# An antibody Fv against a Prevotellaceae helicase-associated domain

Target, from a Prevotellaceae helicase associated domain-containing protein: MTQDERWVVKWREVMDFMTVNKRRPSKFVDEERGMRNWWKHQQKLFNAGELKEERVEMFNQLLELGERYKHINQWM

Starting Fv: VH: EVQLVESGGGVVQPGGSLRLSCAVSGFTPNSYSDHWVRQAPGKGLDWVSLIRKSGGSTYYADSVKGRFTISRDSSKNSLYLQMNSLRTEDTALYYCAKRELKKVGILVRISEIWGQGTMVTVSS VL: DIQMTQSPSSLSASVGDRVTITCRASQSIVFLLNWYQQKPGKAPKLLIYVASKLQSGVPSRFSGSGSGTDFTLTISSLQPEDFATYYCQQSFSTPRTFGPGTKVDIK

Computed backbone of the complex, before any changes:
């Protein structure tokens, strides 16, 4: 599996989580911490302009979905 | 207004070399990747190469790999394509393009700027 | 490498017609598909990126859809200025590849 394919798998995992659970992954839930940590790392790269161009477009979609559920998740 | 101007095209025999330049008039602080795209007369678009802003990684179409080198001189705000061992099938109009990503709120907007092309003719 | 195909290779239509152009990738590109318009003697113009988002200044009669391997560009009411060749391009992986193009002629 290529590095790009591996990245897409993780991206889809996070997207699917939010679609099913109607909330963002939580740092306080063991099963979700990996997804949340991955997100934070990508966010750092995104904010620094260092995320691969191809991934920026996919990460935008993740951010849009996450904004939809941000209010629900902020107290968890 | 930002404009891209390609230069360095011309007529060359097979096996020859040319260096294409792409000069930027104006300020492009948000350029994320720079590209060369070519179009043979009467044919479709053919992606040639890109160089990433971050890390300077370069990528090439299989048809040009090992013969063409993309490079950037940030001090001159210029993009280059060194073309060696030219073949008749390299005959095309060569465009440079810059892909810019601009952060707007939490999202990024995408834009592209294209030049008008410089003609390369490889004939014996 | 990801191969891109387009259908049809050319078409003729009347002003006001609904026109649909399809693009297919040899493997999933998720939604990282651009559509370009090129008029004779001009540089290509980005119309749509990420399959469905219109670039600034592009008329709303243009729309795009699709994900995975199958994508469409639709012109809801063809105008005389839409005479051009249309290219899809995947931007998921390098080498970035264009489709062969679809020429649209106005009757």
């Amino acid at each position: 599996m290529t590095q790009d394919e591996r990245w897409v798998v993780k991206w889809r995992e996070v997207m699917d989580f939010m679609t099913v659970n109607k909330r963002r992954p939580s740092k306080f839930v063991d099963e979700e911490r990996g997804m949340r940590n991955w997100w934070k790392h990508q966010q750092k790269l995104f904010n620094a302009g260092e995320l691969k161009e191809e991934r920026v477009e996919m990460f935008n979609q993740l951010l849009e979905l996450g904004e939809r559920y941000k209010h629900i998740n902020q107290w968890m | 207004e930002v404009q891209l101007v390609e230069s360095g095209g011309g007529v060359v025999q097979p096996g020859g070399s040319l260096r294409l330049s792409c000069a930027v008039s104006g300020f492009t602080p948000n350029s994320y990747s720079d590209h060369w795209v070519r179009q043979a007369p009467g044919k479709g678009l053919d992606w040639v190469s890109l160089i990433r802003k971050s890390g300077g990684s370069t990528y090439y179409a299989d048809s040009v790999k090992g013969r063409f080198t993309i490079s950037r001189d940030s001090s001159k705000n210029s993009l280059y394509l060194q073309m060696n061992s030219l073949r008749t099938e390299d005959t095309a109009l060569y465009y440079c393009a810059k892909r810019e990503l601009k952060k707007v709120g939490i999202l990024v907007r995408i834009s592209e700027i294209w030049g008008q092309g410089t003609m390369v003719t490889v004939s014996s | 490498d990801i191969q891109m195909t387009q259908s049809p290779s050319s078409l003729s239509a009347s002003v006001g017609d609904r026109v649909t152009i399809t693009c297919r990738a040899s493997q999933s590109i998720v939604f990282l598909l651009n559509w370009y318009q090129q008029k004779p003697g001009k540089a290509p113009k980005l119309l749509i990126y990420v399959a469905s988002k219109l670039q600034s200044g592009v008329p709303s009669r243009f729309s795009g859809s699709g994900s995975g391997t199958d994508f469409t560009l639709t012109i809801s009411s063809l105008q005389p200025e839409d005479f051009a060749t249309y290219y899809c391009q995947q931007s998921f992986s390098t080498p970035r590849t264009f489709g062969p193009g679809t020429k649209v002629d106005i009757k």

The site was mostly helical, with an acidic stretch (E53, E54, E57, E64, E67) among nonpolar residues (V8, W11, F46, V56, M58, L63). Binder residues are marked HC (heavy chain) or LC (light chain) and numbered sequentially along each chain; unmarked residues are the target's. Every structure and outcome here was computed, and nothing was measured. Each round was compared with the parent, the best design up to then.

## The E54 region and CDR-L1

Round 1, HC Y32L + R52E + S54V + I106G, scored below the parent. HC L32 lost tyrosine's hydrogen bonding to the G49 and L51 backbone, HC V54 packed against E50, and HC G106 gave up contact with E67. HC E52 turned a salt bridge with E54 into a like-charge encounter, a plausible cost that this round did not isolate.

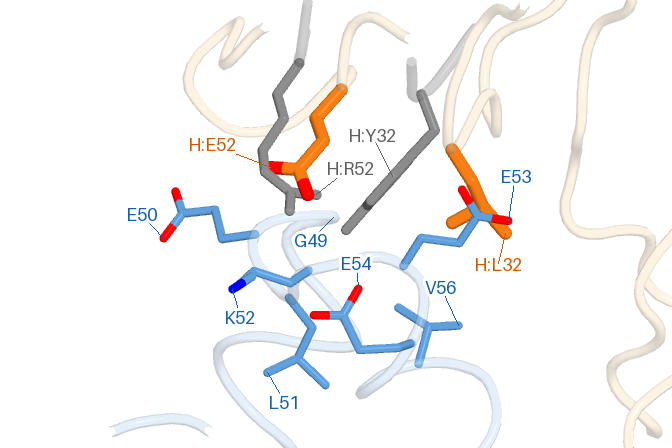
HC Y32L and R52E near G49, E53 and E54, with old side chains gray, new ones orange and target residues blue. The close-ups each come from a single predicted structure, whose polar contacts are dashed; the text follows the consensus of the predictions, so the two can differ.

In round 2, LC L32A was predicted to be severely damaging. The leucine had rested against E57 and M58, and with alanine no reliable complex emerged. A methyl group was probably too short to fill that space.

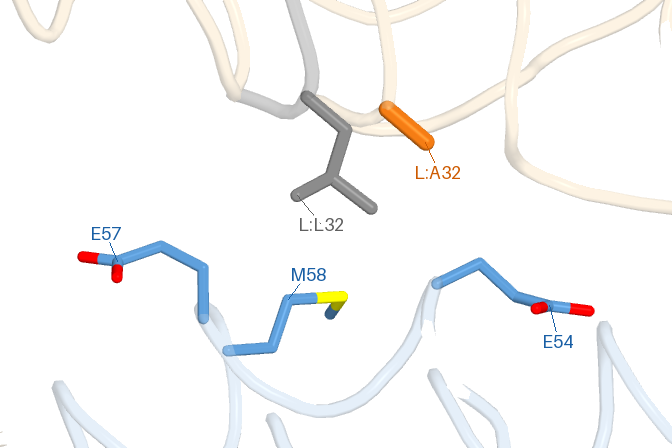
LC L32A beside E54, E57 and M58.

LC F31Y, in round 3, was computed to be unfavorable. The ring stayed on W11 and M58 and gained a hydrogen bond to Q61, but LC V30 lost M58 and LC L32 lost E57. The new bond apparently did not repay the disturbed packing.

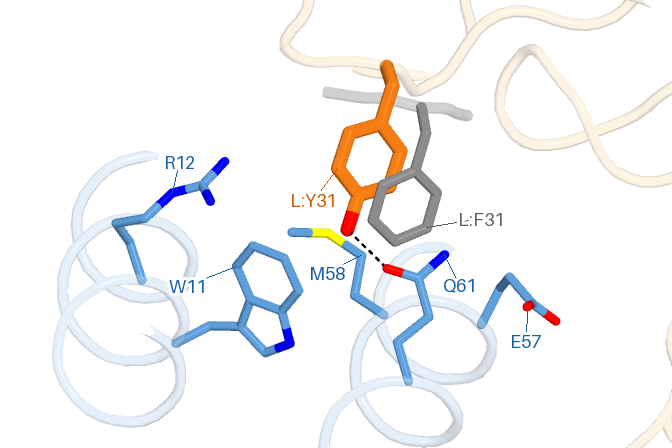
LC F31Y with W11, M58 and Q61.

Round 4 combined HC Y32L + S54V + K103R with LC I29V and was predicted to boost binding, so all four were carried forward. HC L32 packed on E53 and HC V54 on E50, while LC V29 had no stable contact. HC R103 hydrogen-bonded to the F46 backbone, whereas lysine had bonded to N47. No single replacement could be credited, but the shared pair suggested that round 1 had suffered from HC R52E, HC I106G or both.

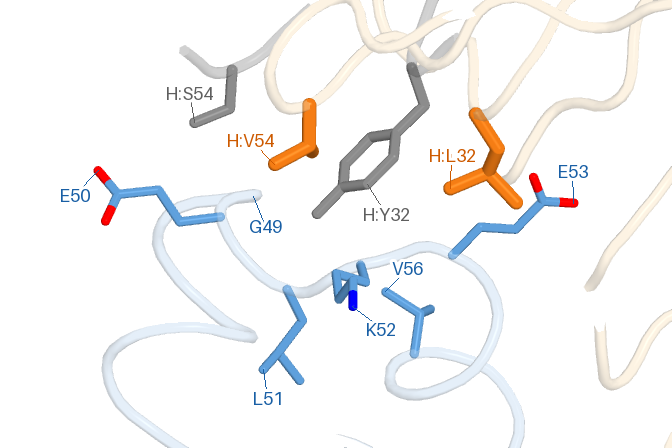
HC Y32L and S54V around G49, E50 and E53.

## The acidic stretch and its surroundings

HC R52K + L107K with LC V50K + S91Y scored far below the parent in round 5, and no dependable pose was found. Previously, HC R52 had paired with E54, HC L107 had lain against N60, L63 and E64, and LC V50 against E57. LC S91 had grazed E54 and E57, perhaps leaving little room for tyrosine. Adding lysines near glutamates did not ensure a fit.

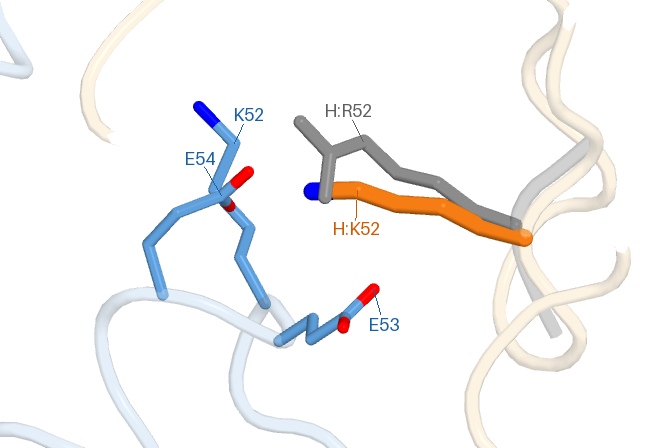
HC R52K near K52, E53 and E54, with the variant superposed on the parent's pose.

Round 6 tested HC R99P, which was predicted to diminish binding sharply. Arginine had formed salt bridges with E53 and E57; the proline variant could not be placed with confidence. Proline offers no hydrogen-bond donor and constrains the backbone, so it may also have distorted CDR-H3.

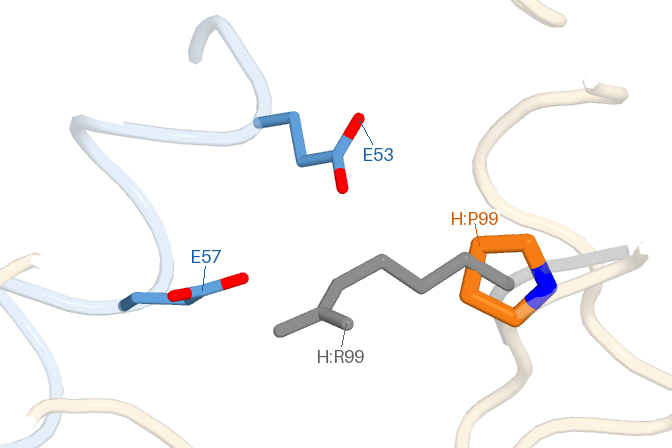
HC R99P near E53 and E57, with the variant overlaid on the parent's pose.

In round 7, HC R99K + R103P + I106V + L107E was computed to be strongly unfavorable, again leaving the pose uncertain. All four positions had touched the target, from E53 and F46 to E67. A proline in the loop and a glutamate facing L63 and E64 were plausible, unseparated causes.

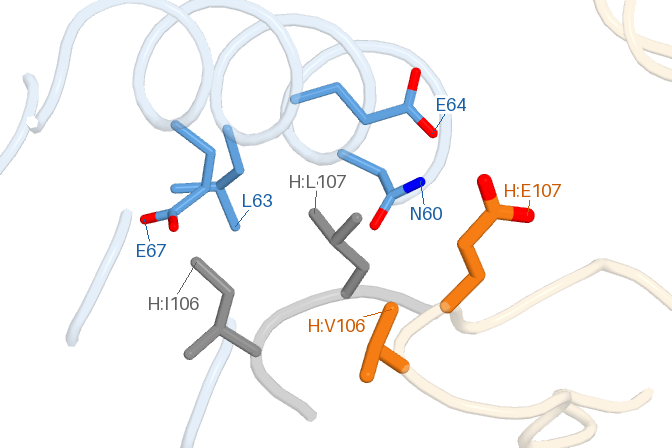
HC I106V and L107E near N60, L63, E64 and E67, with the variant set on the parent's pose.

HC S33H + L101W scored well below the parent in round 8 and gave no trustworthy complex. HC S33 had hydrogen-bonded to E53, and HC L101 had only brushed V56. Either larger side chain could have crowded the interface.

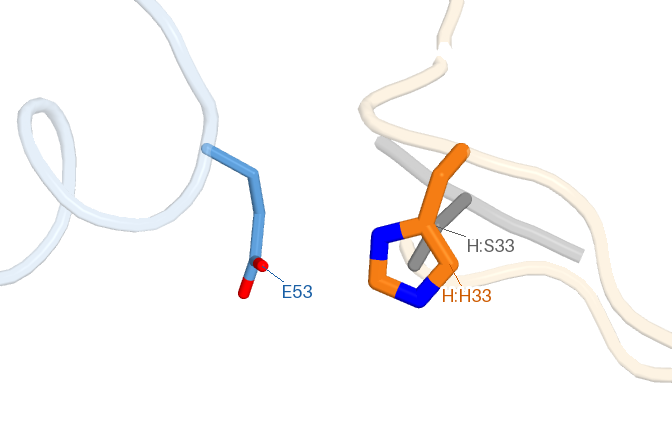
HC S33H beside E53.

Round 9, HC R99Y, was predicted to be tolerated, with little change, and the parent stayed. Tyrosine gave up both salt bridges and only skimmed E53. Packing shifted elsewhere, with HC L101 reaching G49 and HC I106 reaching L63, which may have compensated. Positive charge at HC 99 thus appeared dispensable.

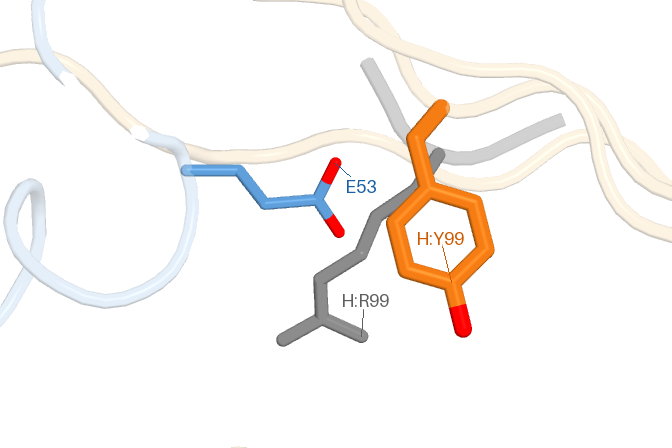
HC R99Y beside E53, with the parent superposed on the new pose.

For round 10, HC K53A + R103K + I110F with LC R96Y was predicted to diminish binding. HC 53 had no stable contact in either form, and HC F110 added packing on V56. HC K103 lost the bond to the F46 backbone, while LC Y96 traded salt bridges with E53 and E54 for a hydrogen bond and packing at E54. These polar losses may have outweighed the added packing.

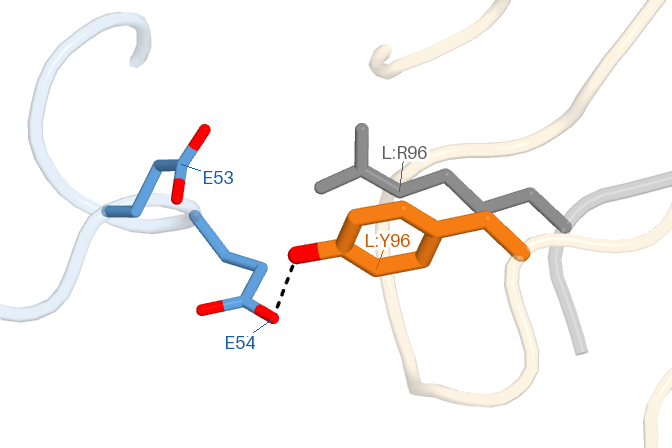
LC R96Y with E53 and E54.

## CDR-H3 at F46 and N60

Round 11, HC V108N with LC S91T, was predicted to be advantageous and became the parent. Asparagine kept valine's packing on F46 and its backbone hydrogen bond to N60. It also bonded to the F46 backbone, as HC R103 ceased to. HC L101 gained packing on V56 and HC I106 on L63, while LC T91 only grazed E54.

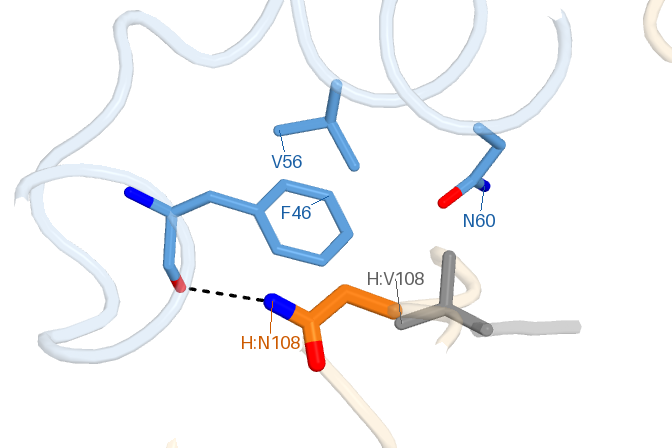
HC V108N among F46, V56 and N60.

The reversal HC N108V, in round 12, scored below the parent. The hydrogen bond to F46 passed back to HC R103, and the packing gained at V56 and L63 disappeared. Because LC T91 remained, this isolated a benefit from asparagine, probably because its amide could satisfy the target backbone and seat the loop better.

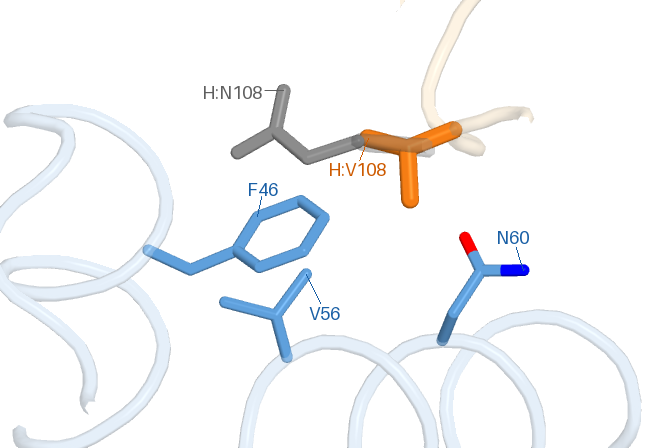
HC N108V among F46, V56 and N60.

## CDR-H1 and CDR-L1

HC P29F with LC F31I scored about level with the parent in round 13 and was not kept. HC 29 made no lasting contact before or after. LC I31 held W11 and Q61 but lost E57 and M58, suggesting that an aromatic ring was not essential, at least in this pairing.

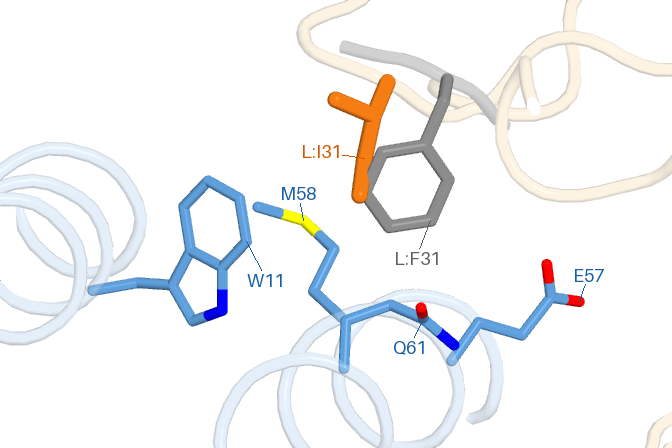
LC F31I with W11, E57, M58 and Q61.

In round 14, HC N30E was computed to be highly unfavorable. Neither residue touched the target steadily, although salt bridges from HC R52 to E53 and HC R109 to E64 vanished. Added negative charge near an acidic site might have mattered, but direct contacts did not explain the drop.

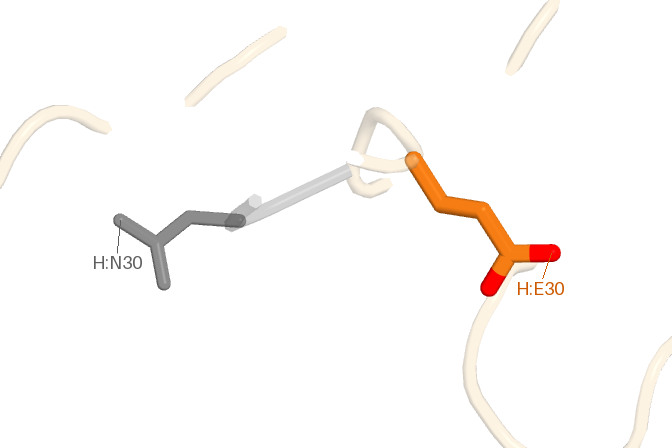
HC N30E, with the parent overlaid on the new pose and no target residue near enough to draw.

## CDR-H3 near N47 and E53

HC R103D was predicted to be very damaging in round 15, yielding no credible pose. Arginine had by then made only glancing contact with F46 and N47, so lost contacts explained little. Charge reversal against an acidic site, or an altered loop shape, could have been responsible.

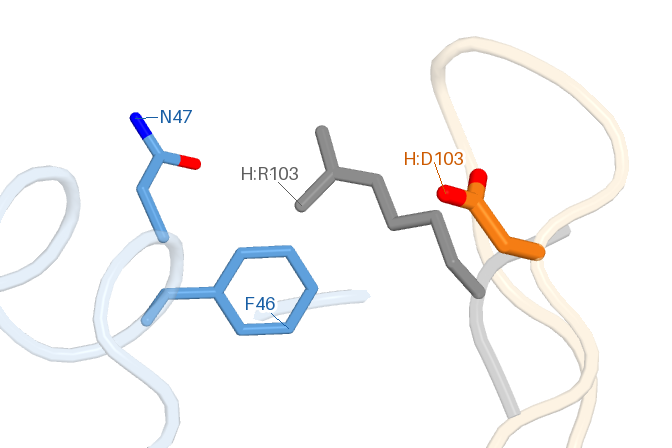
HC R103D near F46 and N47.

Round 16, HC R99H, scored above the parent and was kept. A hydrogen bond to E53 took the place of arginine's salt bridge. The compact ring may have suited this spot, making a bond that tyrosine had not made in an earlier parent. The two salt bridges lost in round 14 were lost here too, so their absence alone was unlikely to explain that drop.

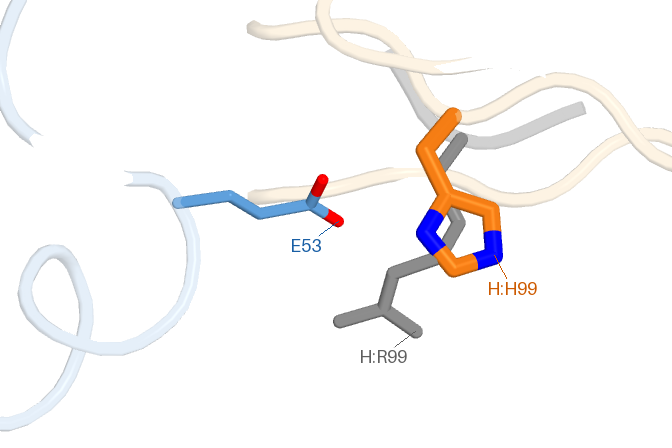
HC R99H beside E53.

## The resulting interface

The best design came from round 16 and carried HC Y32L + S54V + R99H + K103R + V108N with LC I29V + S91T. It scored far above the starting Fv, with a confidently predicted interface.

Its sequence: VH: EVQLVESGGGVVQPGGSLRLSCAVSGFTPNSLSDHWVRQAPGKGLDWVSLIRKVGGSTYYADSVKGRFTISRDSSKNSLYLQMNSLRTEDTALYYCAKHELKRVGILNRISEIWGQGTMVTVSS VL: DIQMTQSPSSLSASVGDRVTITCRASQSVVFLLNWYQQKPGKAPKLLIYVASKLQSGVPSRFSGSGSGTDFTLTISSLQPEDFATYYCQQTFSTPRTFGPGTKVDIK

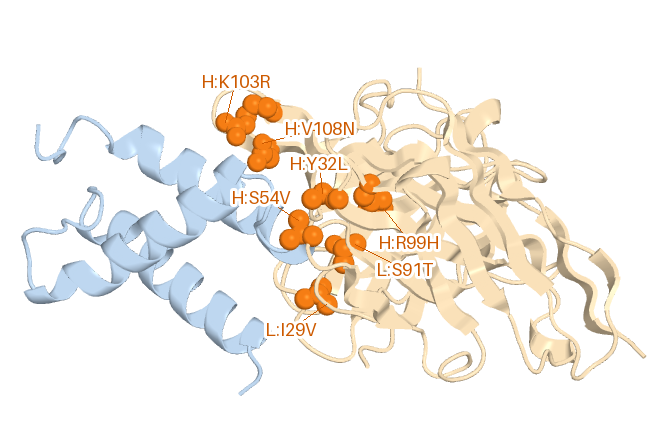
The whole final complex, with the target pale blue, the binder pale orange and side chains that differ from the start as orange spheres.

The predictions favored a mix of hydrogen bonds, selected charges and nonpolar packing. Single replacements supported histidine at HC 99 for E53, asparagine at HC 108 for the F46 backbone, and leucine at LC 32 against M58. At LC 31, phenylalanine suited W11 and M58 better than tyrosine did.

Other preferences rested on grouped replacements or modelled contacts alone. These pointed to arginines at HC 52 and LC 96 for the E53/E54 pair, a small hydrogen-bond donor at HC 33, and aliphatic side chains at HC 101, 106 and 107 along V56 and L63. HC R109 and LC K53 supplied further salt bridges, to E57 and E64.

The predictions argued against acidic residues at HC 30 and HC 103, proline at HC 99, and shortening LC 32 to alanine. Although the site was acidic, they did not favor positive charge at every position.